# Shaping a Minibinder for a Lipocalin-like Protein

The target is a lipocalin-like domain-containing protein from Spirosomataceae, possibly just one domain of it.

Target sequence: MKTMVLLVGLLGTLPGLSQSLVGTWKRTGTLINYQSGKTDDVQAMMTKSMPCTANITYEFTGNGLLKTKIPADCQQMMSAMAKLYADTRYSTSGNQITVVSPDPKLSPNSTYTYSVTGNTLIMTLTYADQPKMPNPTKAKTMVLTYQRQ

The site includes a methionine-rich helical surface (target M45, M46, M50, M77 and M81), strands carrying I32, Y34 and D40, and loops around L106 and P136.

The 93-residue starting binder: EKVKKIKLTADKDDDDDDEFEFEFDIDGDDDIKIIMTIRFDDDENKIIITFTVYYDEDDDDDDDDVEEKLLRYVMDYLHLLNADGDFDVTIED

In silico complex, binder last:
Amino acid sequence: MKTMVLLVGLLGTLPGLSQSLVGTWKRTGTLINYQSGKTDDVQAMMTKSMPCTANITYEFTGNGLLKTKIPADCQQMMSAMAKLYADTRYSTSGNQITVVSPDPKLSPNSTYTYSVTGNTLIMTLTYADQPKMPNPTKAKTMVLTYQRQ
Amino acid sequence: EKVKKIKLTADKDDDDDDEFEFEFDIDGDDDIKIIMTIRFDDDENKIIITFTVYYDEDDDDDDDDVEEKLLRYVMDYLHLLNADGDFDVTIED
């Protein structure tokens, strides 16, 4: 009886929704909302032009790594872009996630507001909070939507 | 066929001298083709991203409207790729 209670207790005490960022995700949406009120679905644009990008996975590890896995059929993108994705780290504080790039001049450190609801992760970048990020197109927010794998 | 080059330049932090090219088509508007080149210039200690954009311009299109649209496509791509760092931007014919 205690052994069964211990096993149920271990399964029942696994992290809930606030702890469920850890895992492997696919990005299904990238929306750029502009100050003009226009919205672009950038994820749809990329997937249409390069369908293999729908199979890129993003793993948030328990020890603060963000691992991007680019599938083999995106090999041209892999050879061109591998340096932008290597050794990315993340940290969380409350409802915020900070992504730390290995080369901040190419990809600046960014802080998103995030939420996990079931198998959906939403990360929102507000450009007004990121003054070092170039913004010549006057974007207001970027909303990243992920689905758990 | 018209061509514009959108050139993004930043100071680099490392000694990587690799050059690579990445080509893809954008299906947003008819007959737009974009070639992206990333080059590390060790002599100038720079990284240079060049978007070479091939497009068909309608006789009714304003040049300023075309440049604004092309810049938006390029910046949307940079945001998707997380390559939206501190670049100086130049647009060339």

All structures and binding effects here come from computation rather than measurement, so they may be mistaken. Each round mutates the working design, meaning the best binder so far.

## Round 1

Q: Binder D11 grazes target K105, L80 nestles against target T30, V42, Q43 and M46, and F87 rests on target L106. What does D11I+L80V+F87E do?

A: Predicted binding is reduced, with no reliable pose, so the starting design stays. Shortening L80 or placing a charge beside target L106 may cost nonpolar packing.

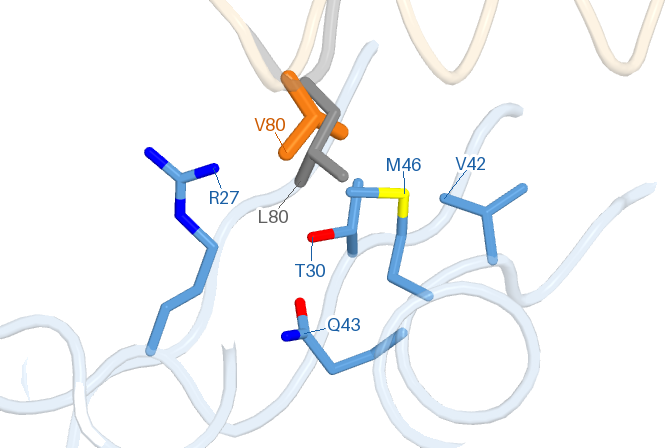
L80V near target T30, V42 and M46, with the old side chain gray, the new one orange and target residues blue. Each close-up shows one of several predicted models, with close polar atoms joined by dashes; the text goes by what most predictions agree on, which may be fewer bonds.

## Round 2

Q: Binder D76 hydrogen-bonds to target Y34, Y77 lies on target M45 and M46 and bonds to S49, and binder M36 has no steady partner. How does M36V+D76L+Y77S fare?

A: It is predicted to be harmful and is dropped. The pose is uncertain, but losing hydrogen-bonding groups and an aromatic ring could be responsible.

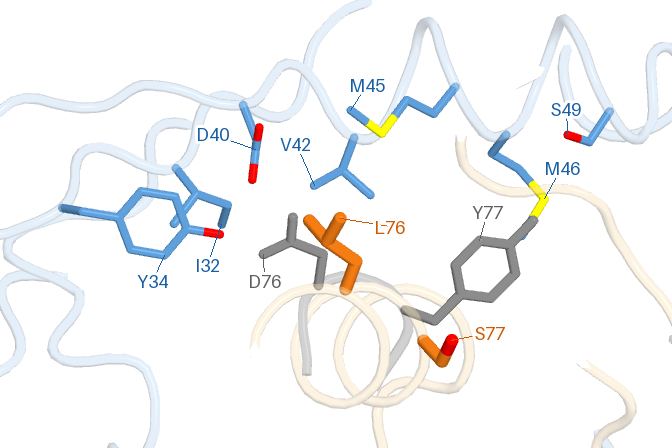
D76L+Y77S beside target Y34, M45, M46 and S49.

## Round 3

Q: Binder D18 forms a salt bridge with target K83, while binder L71 and F87 touch target T137 and L106, respectively. What follows from D18E+L71I+F87R?

A: The set is expected to reduce affinity and is discarded, without a dependable pose. F87R, the least conservative mutation, is a suspect because it again puts charge against a leucine.

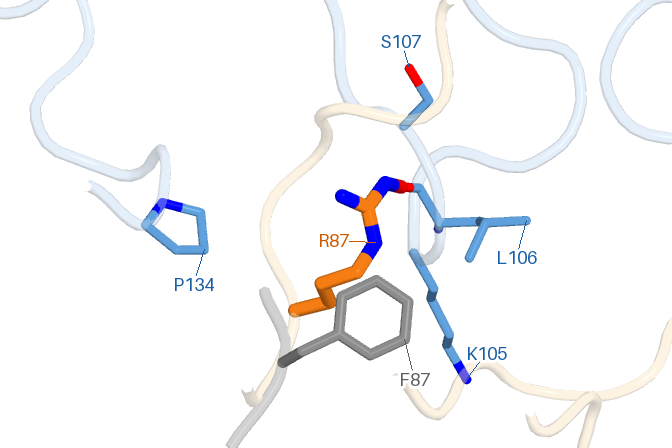
F87R near target K105, L106 and P134.

## Round 4

Q: Binder E23 makes no lasting contact, and D86 shares a backbone hydrogen bond with target K105. What about E23I+D86T?

A: Predicted binding is reduced, and the pair is left behind. No clear pose emerges, and the contacts offer no explanation, since threonine has the same backbone groups.

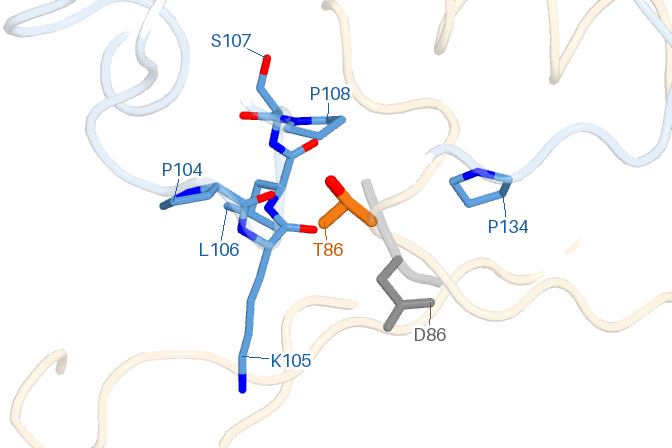
D86T laid onto the earlier pose, near target K105 and L106.

## Round 5

Q: Binder D13 and D16 pair with target K105 and K83, I47 meets target L106, and F40 has no steady partner. What does D13W+D16Q+F40W+I47W bring?

A: It is predicted to be harmful and is not kept. The binder cannot be placed confidently; lost salt bridges or crowding by tryptophans might contribute.

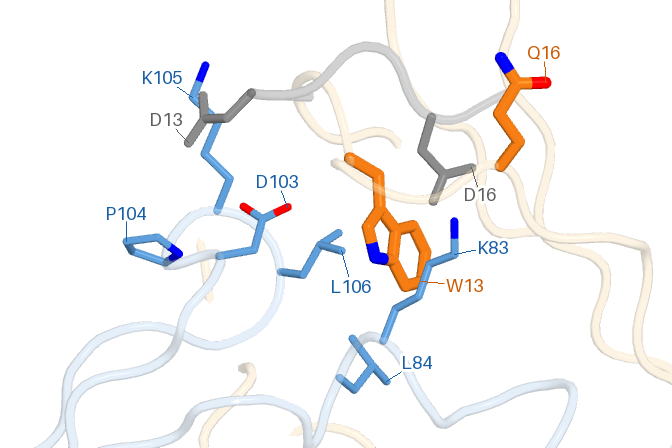
D13W+D16Q laid onto the earlier pose, near target K83, D103 and K105.

## Round 6

Q: In the binder's helix, M75 leans on target P136 and T137. How does M75F fare?

A: Predicted binding is improved, and M75F enters the working design. The ring keeps the same partners, and a rigid aromatic face probably suits proline better than flexible methionine does. Nearby, binder H79 shifts its packing from target Y127 to M142.

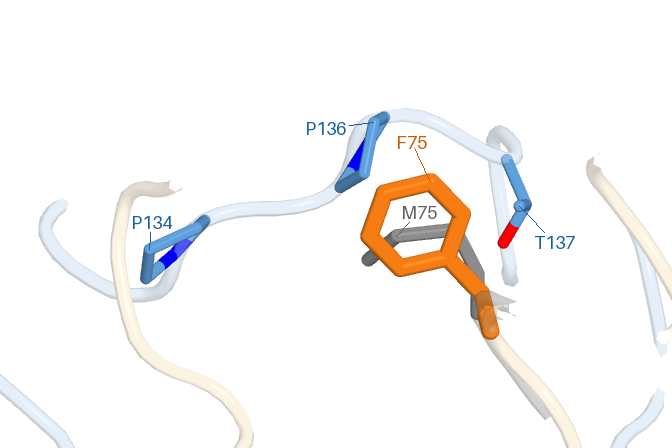
M75F beside target P136 and T137.

## Round 7

Q: On the binder's second strand, F22 touches target M50, Q76 and M77, and F24 touches target S49 and M50. What does F22M+F24Y do?

A: Predicted binding is essentially unchanged, so neither mutation is adopted. Binder Y24 reaches target M77 and hydrogen-bonds to its backbone, while M22 gives up target M50. Gain and loss may cancel.

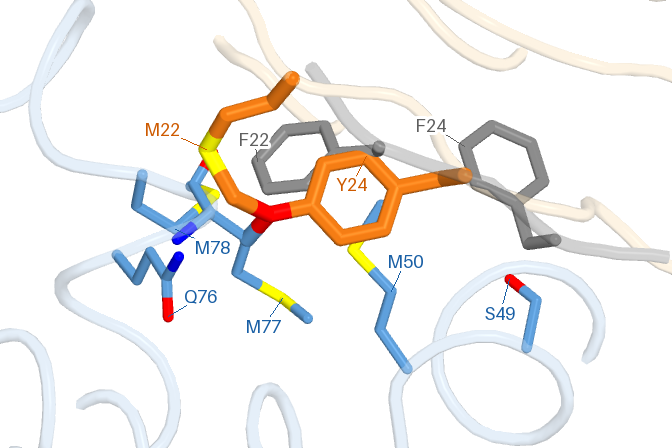
F22M+F24Y near target M50, Q76 and M77.

## Round 8

Q: Binder D25 only brushes target S49. What happens with the charge reversal D25K?

A: It is predicted to be harmless, but is not retained. Lysine also just skims target S49, suggesting that charge matters little here.

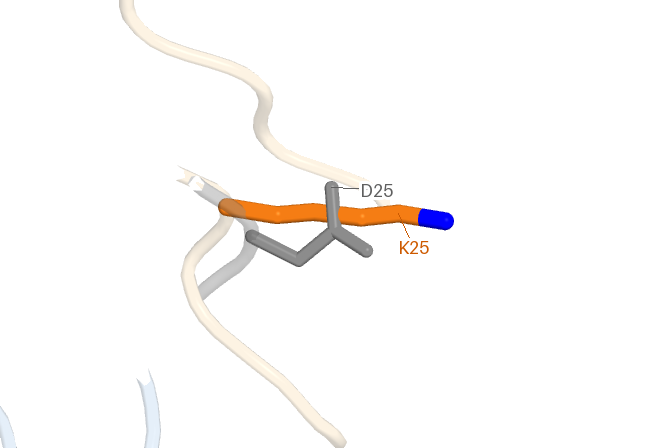
D25K, with no target residue close enough to draw.

## Round 9

Q: Binder I26 lacks a steady contact, while helical L81 touches target M81 and makes a backbone hydrogen bond to target Y85. What comes of I26L+L81F?

A: The pair is expected to enhance affinity and is carried forward. Binder F81 spans target M46, M78 and M81, while L26 grazes target M45 and S49. Methionines pack well around aromatic rings, a plausible reason, though neither mutation is tested alone.

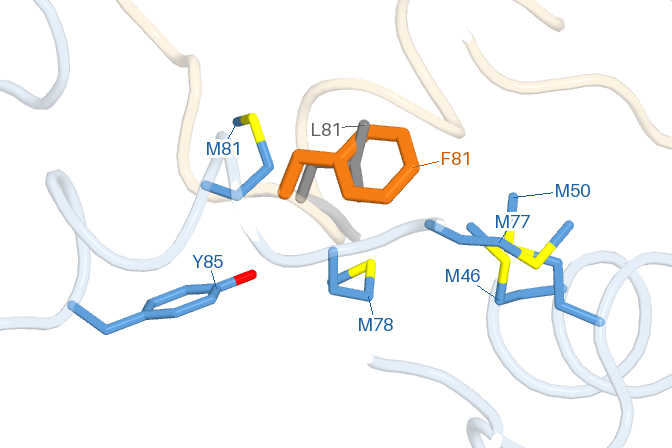
L81F among target M46, M78, M81 and Y85.

## Round 10

Q: Binder F81 now sits among those methionines. What does adding a hydroxyl through F81Y do?

A: Predicted binding is reduced, so phenylalanine stays. Tyrosine keeps the same packing partners and shows a backbone hydrogen bond to target Y85. Its hydroxyl probably pays a price for leaving water to enter nonpolar surroundings.

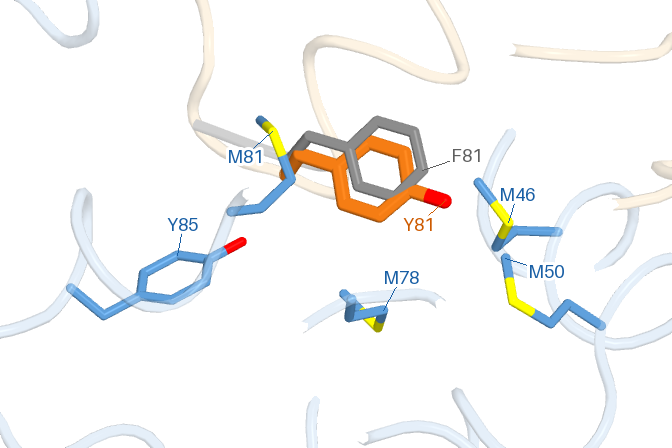
F81Y among target M46, M78, M81 and Y85.

## Round 11

Q: Binder D11 skims target K105 and L106, F40 now contacts target A80 and K83, and G85 bonds backbone to backbone with target L106. How does D11F+F40E+G85L fare?

A: Predicted binding is greatly reduced, with no trustworthy pose, and the set is rejected. Leucine may distort the glycine-containing loop, and glutamate may spoil nonpolar packing.

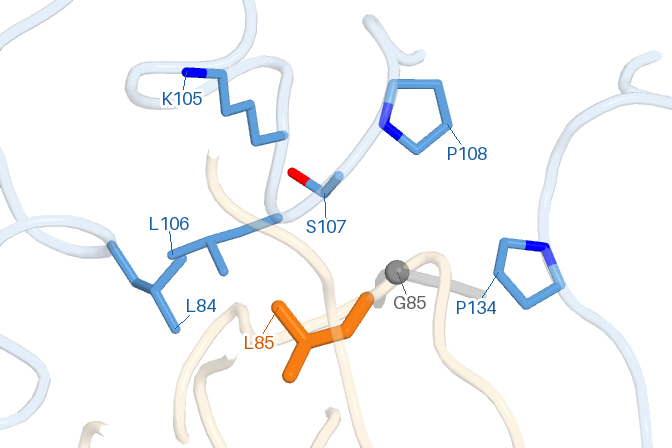
G85L near target K105, L106 and S107.

## Round 12

Q: Binder D27 touches target M45 and makes a backbone hydrogen bond to target S49. What about D27F?

A: Expected affinity hardly moves, and D27 remains. The ring only grazes target K48 and S49, apparently finding no pocket to fill.

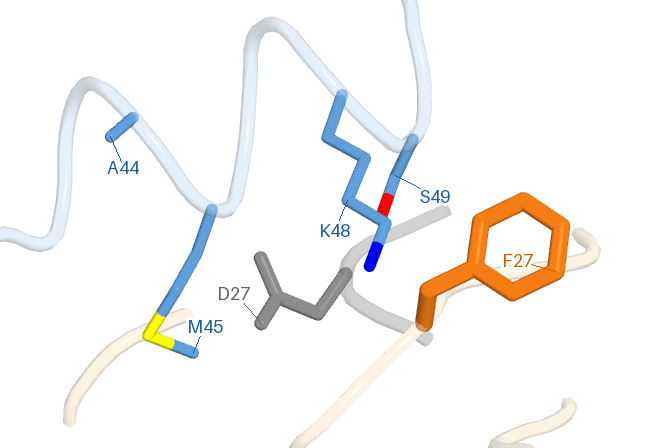
D27F beside target M45, K48 and S49.

## Round 13

Q: Binder D27 and Y77 both engage target M45 and S49, Y77 also covers target M46, and F40 meets target A80 and K83. What does D27N+F40R+Y77N do?

A: It is predicted to be very harmful and is abandoned, its pose unresolved. Since position 27 tolerates phenylalanine, suspicion falls on losing the Y77 ring or placing arginine near positively charged target K83.

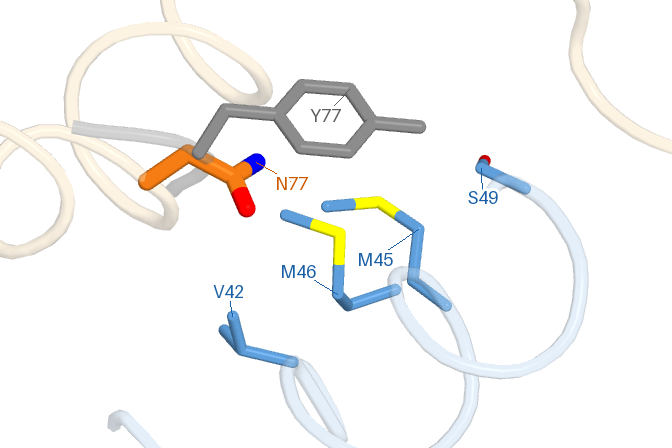
Y77N laid onto the earlier pose, near target M45, M46 and S49.

## Round 14

Q: The binder's helical L80 contacts target T30, V42 and M46. What follows from L80W?

A: Predicted binding is improved, and W80 joins the working design. It keeps those partners, reaches target R27 and T53, hydrogen-bonds to target Q43 and adds a backbone bond to R27. The large indole, with its polar NH, seems to suit a roomy, partly polar pocket.

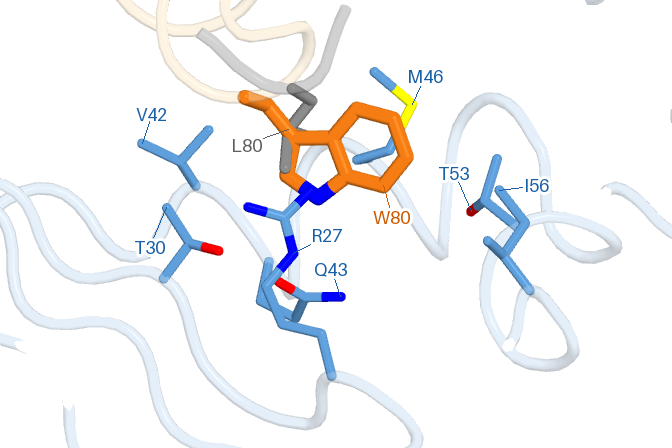
L80W among target R27, T30, Q43, M46 and T53.

## Round 15

Q: Binder F22 has no persistent contact at this stage. How does F22T fare?

A: The mutation is predicted to be harmless, though it is not taken up. Threonine touches target M77, and the ring appears dispensable.

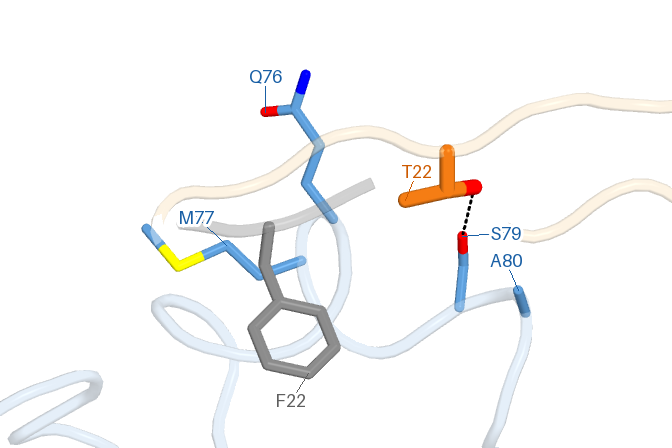
F22T near target M77 and A80, with the old binder laid onto the new pose.

## Round 16

Q: Binder D14 forms a salt bridge with target K83, H79 rests on target I32 and Y127, and binder D63 has no steady partner. What does D14F+D63E+H79R bring?

A: Together they are expected to enhance affinity, and all are kept. Binder R79 retains target I32 and hydrogen-bonds to target Y34, Y127, N135 and T137. Binder F14 lies against target K83 and L84, while E63 stays unengaged. Arginine's reach and hydrogen-bond donors may suit this polar cluster, but its share is not isolated.

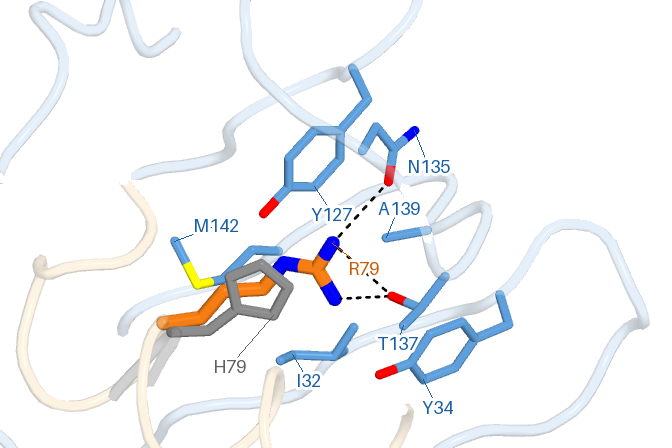
H79R among target I32, Y34, Y127, N135 and T137.

## Round 17

Q: Binder F24 contacts target M50. In the binder's loops, K12 brushes target D103, A83 skims target M81, L84 and L106, and D84 grazes target L106 and its surroundings. What comes of K12L+F24Y+A83F+D84S?

A: The combination is predicted to be helpful and becomes the working design. Binder L12 settles on target D103, and Y24 adds target M77 and M81, bonding to the M77 backbone. Binder F83 presses against alanine's former neighbours, and S84 pairs backbones with target L106. Closer packing may explain the gain, though no single mutation can claim it.

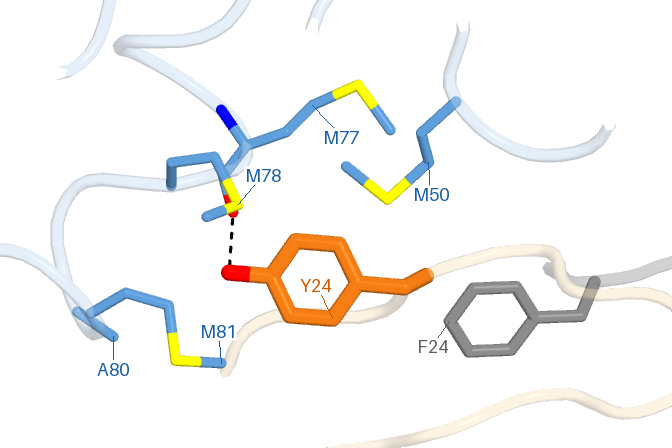
F24Y near target M50, M77 and M81, with the old binder laid onto the new pose.

## Round 18

Q: Binder F83 covers target M81, L84 and L106. What does F83L do?

A: Predicted binding is about the same, and F83 stays. Leucine keeps only target M81, while binder D13 replaces L12 against target D103. The ring's wider reach seems unnecessary.

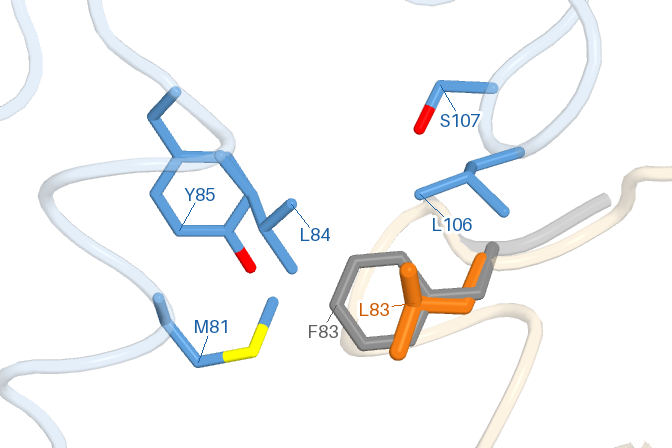
F83L beside target M81, L84 and L106.

## What the target wants

The best design comes from round 17, with predicted binding far better than at the start. It carries K12L+D14F+F24Y+I26L+D63E+M75F+H79R+L80W+L81F+A83F+D84S.

Final sequence: EKVKKIKLTADLDFDDDDEFEFEYDLDGDDDIKIIMTIRFDDDENKIIITFTVYYDEDDDDDEDDVEEKLLRYVFDYLRWFNFSGDFDVTIED

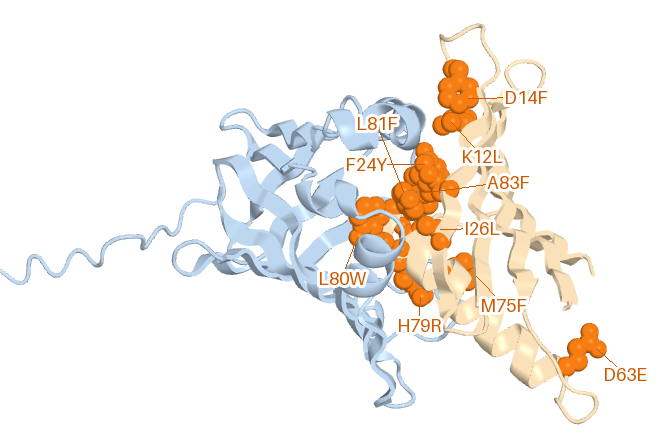
The final complex, with the target pale blue, the binder pale orange and side chains that differ from the start as orange spheres.

The predictions favor a binder helix with large, well-matched side chains. The clearest cases, each tested alone, are F75 against target P136 and W80 beside target Q43. Combined mutations support F81 among the target's methionines and R79 at its polar cluster. Binder D76 and Y77 keep their hydrogen bonds to target Y34 and S49.

Around the helix, the modelled interface uses binder Y24, L26, F40 and a hydrophobic residue at 83 for packing, while small residues at 84 and 85 bond to the backbone of target L106. Binder positions 22, 25 and 27 tolerate the substitutions tried.

The predictions argue against tyrosine at binder position 81. Less certainly, because these mutations come in groups, they also disfavor smaller residues at 77 or 80, charges at 40 or 87, and bulk at 85.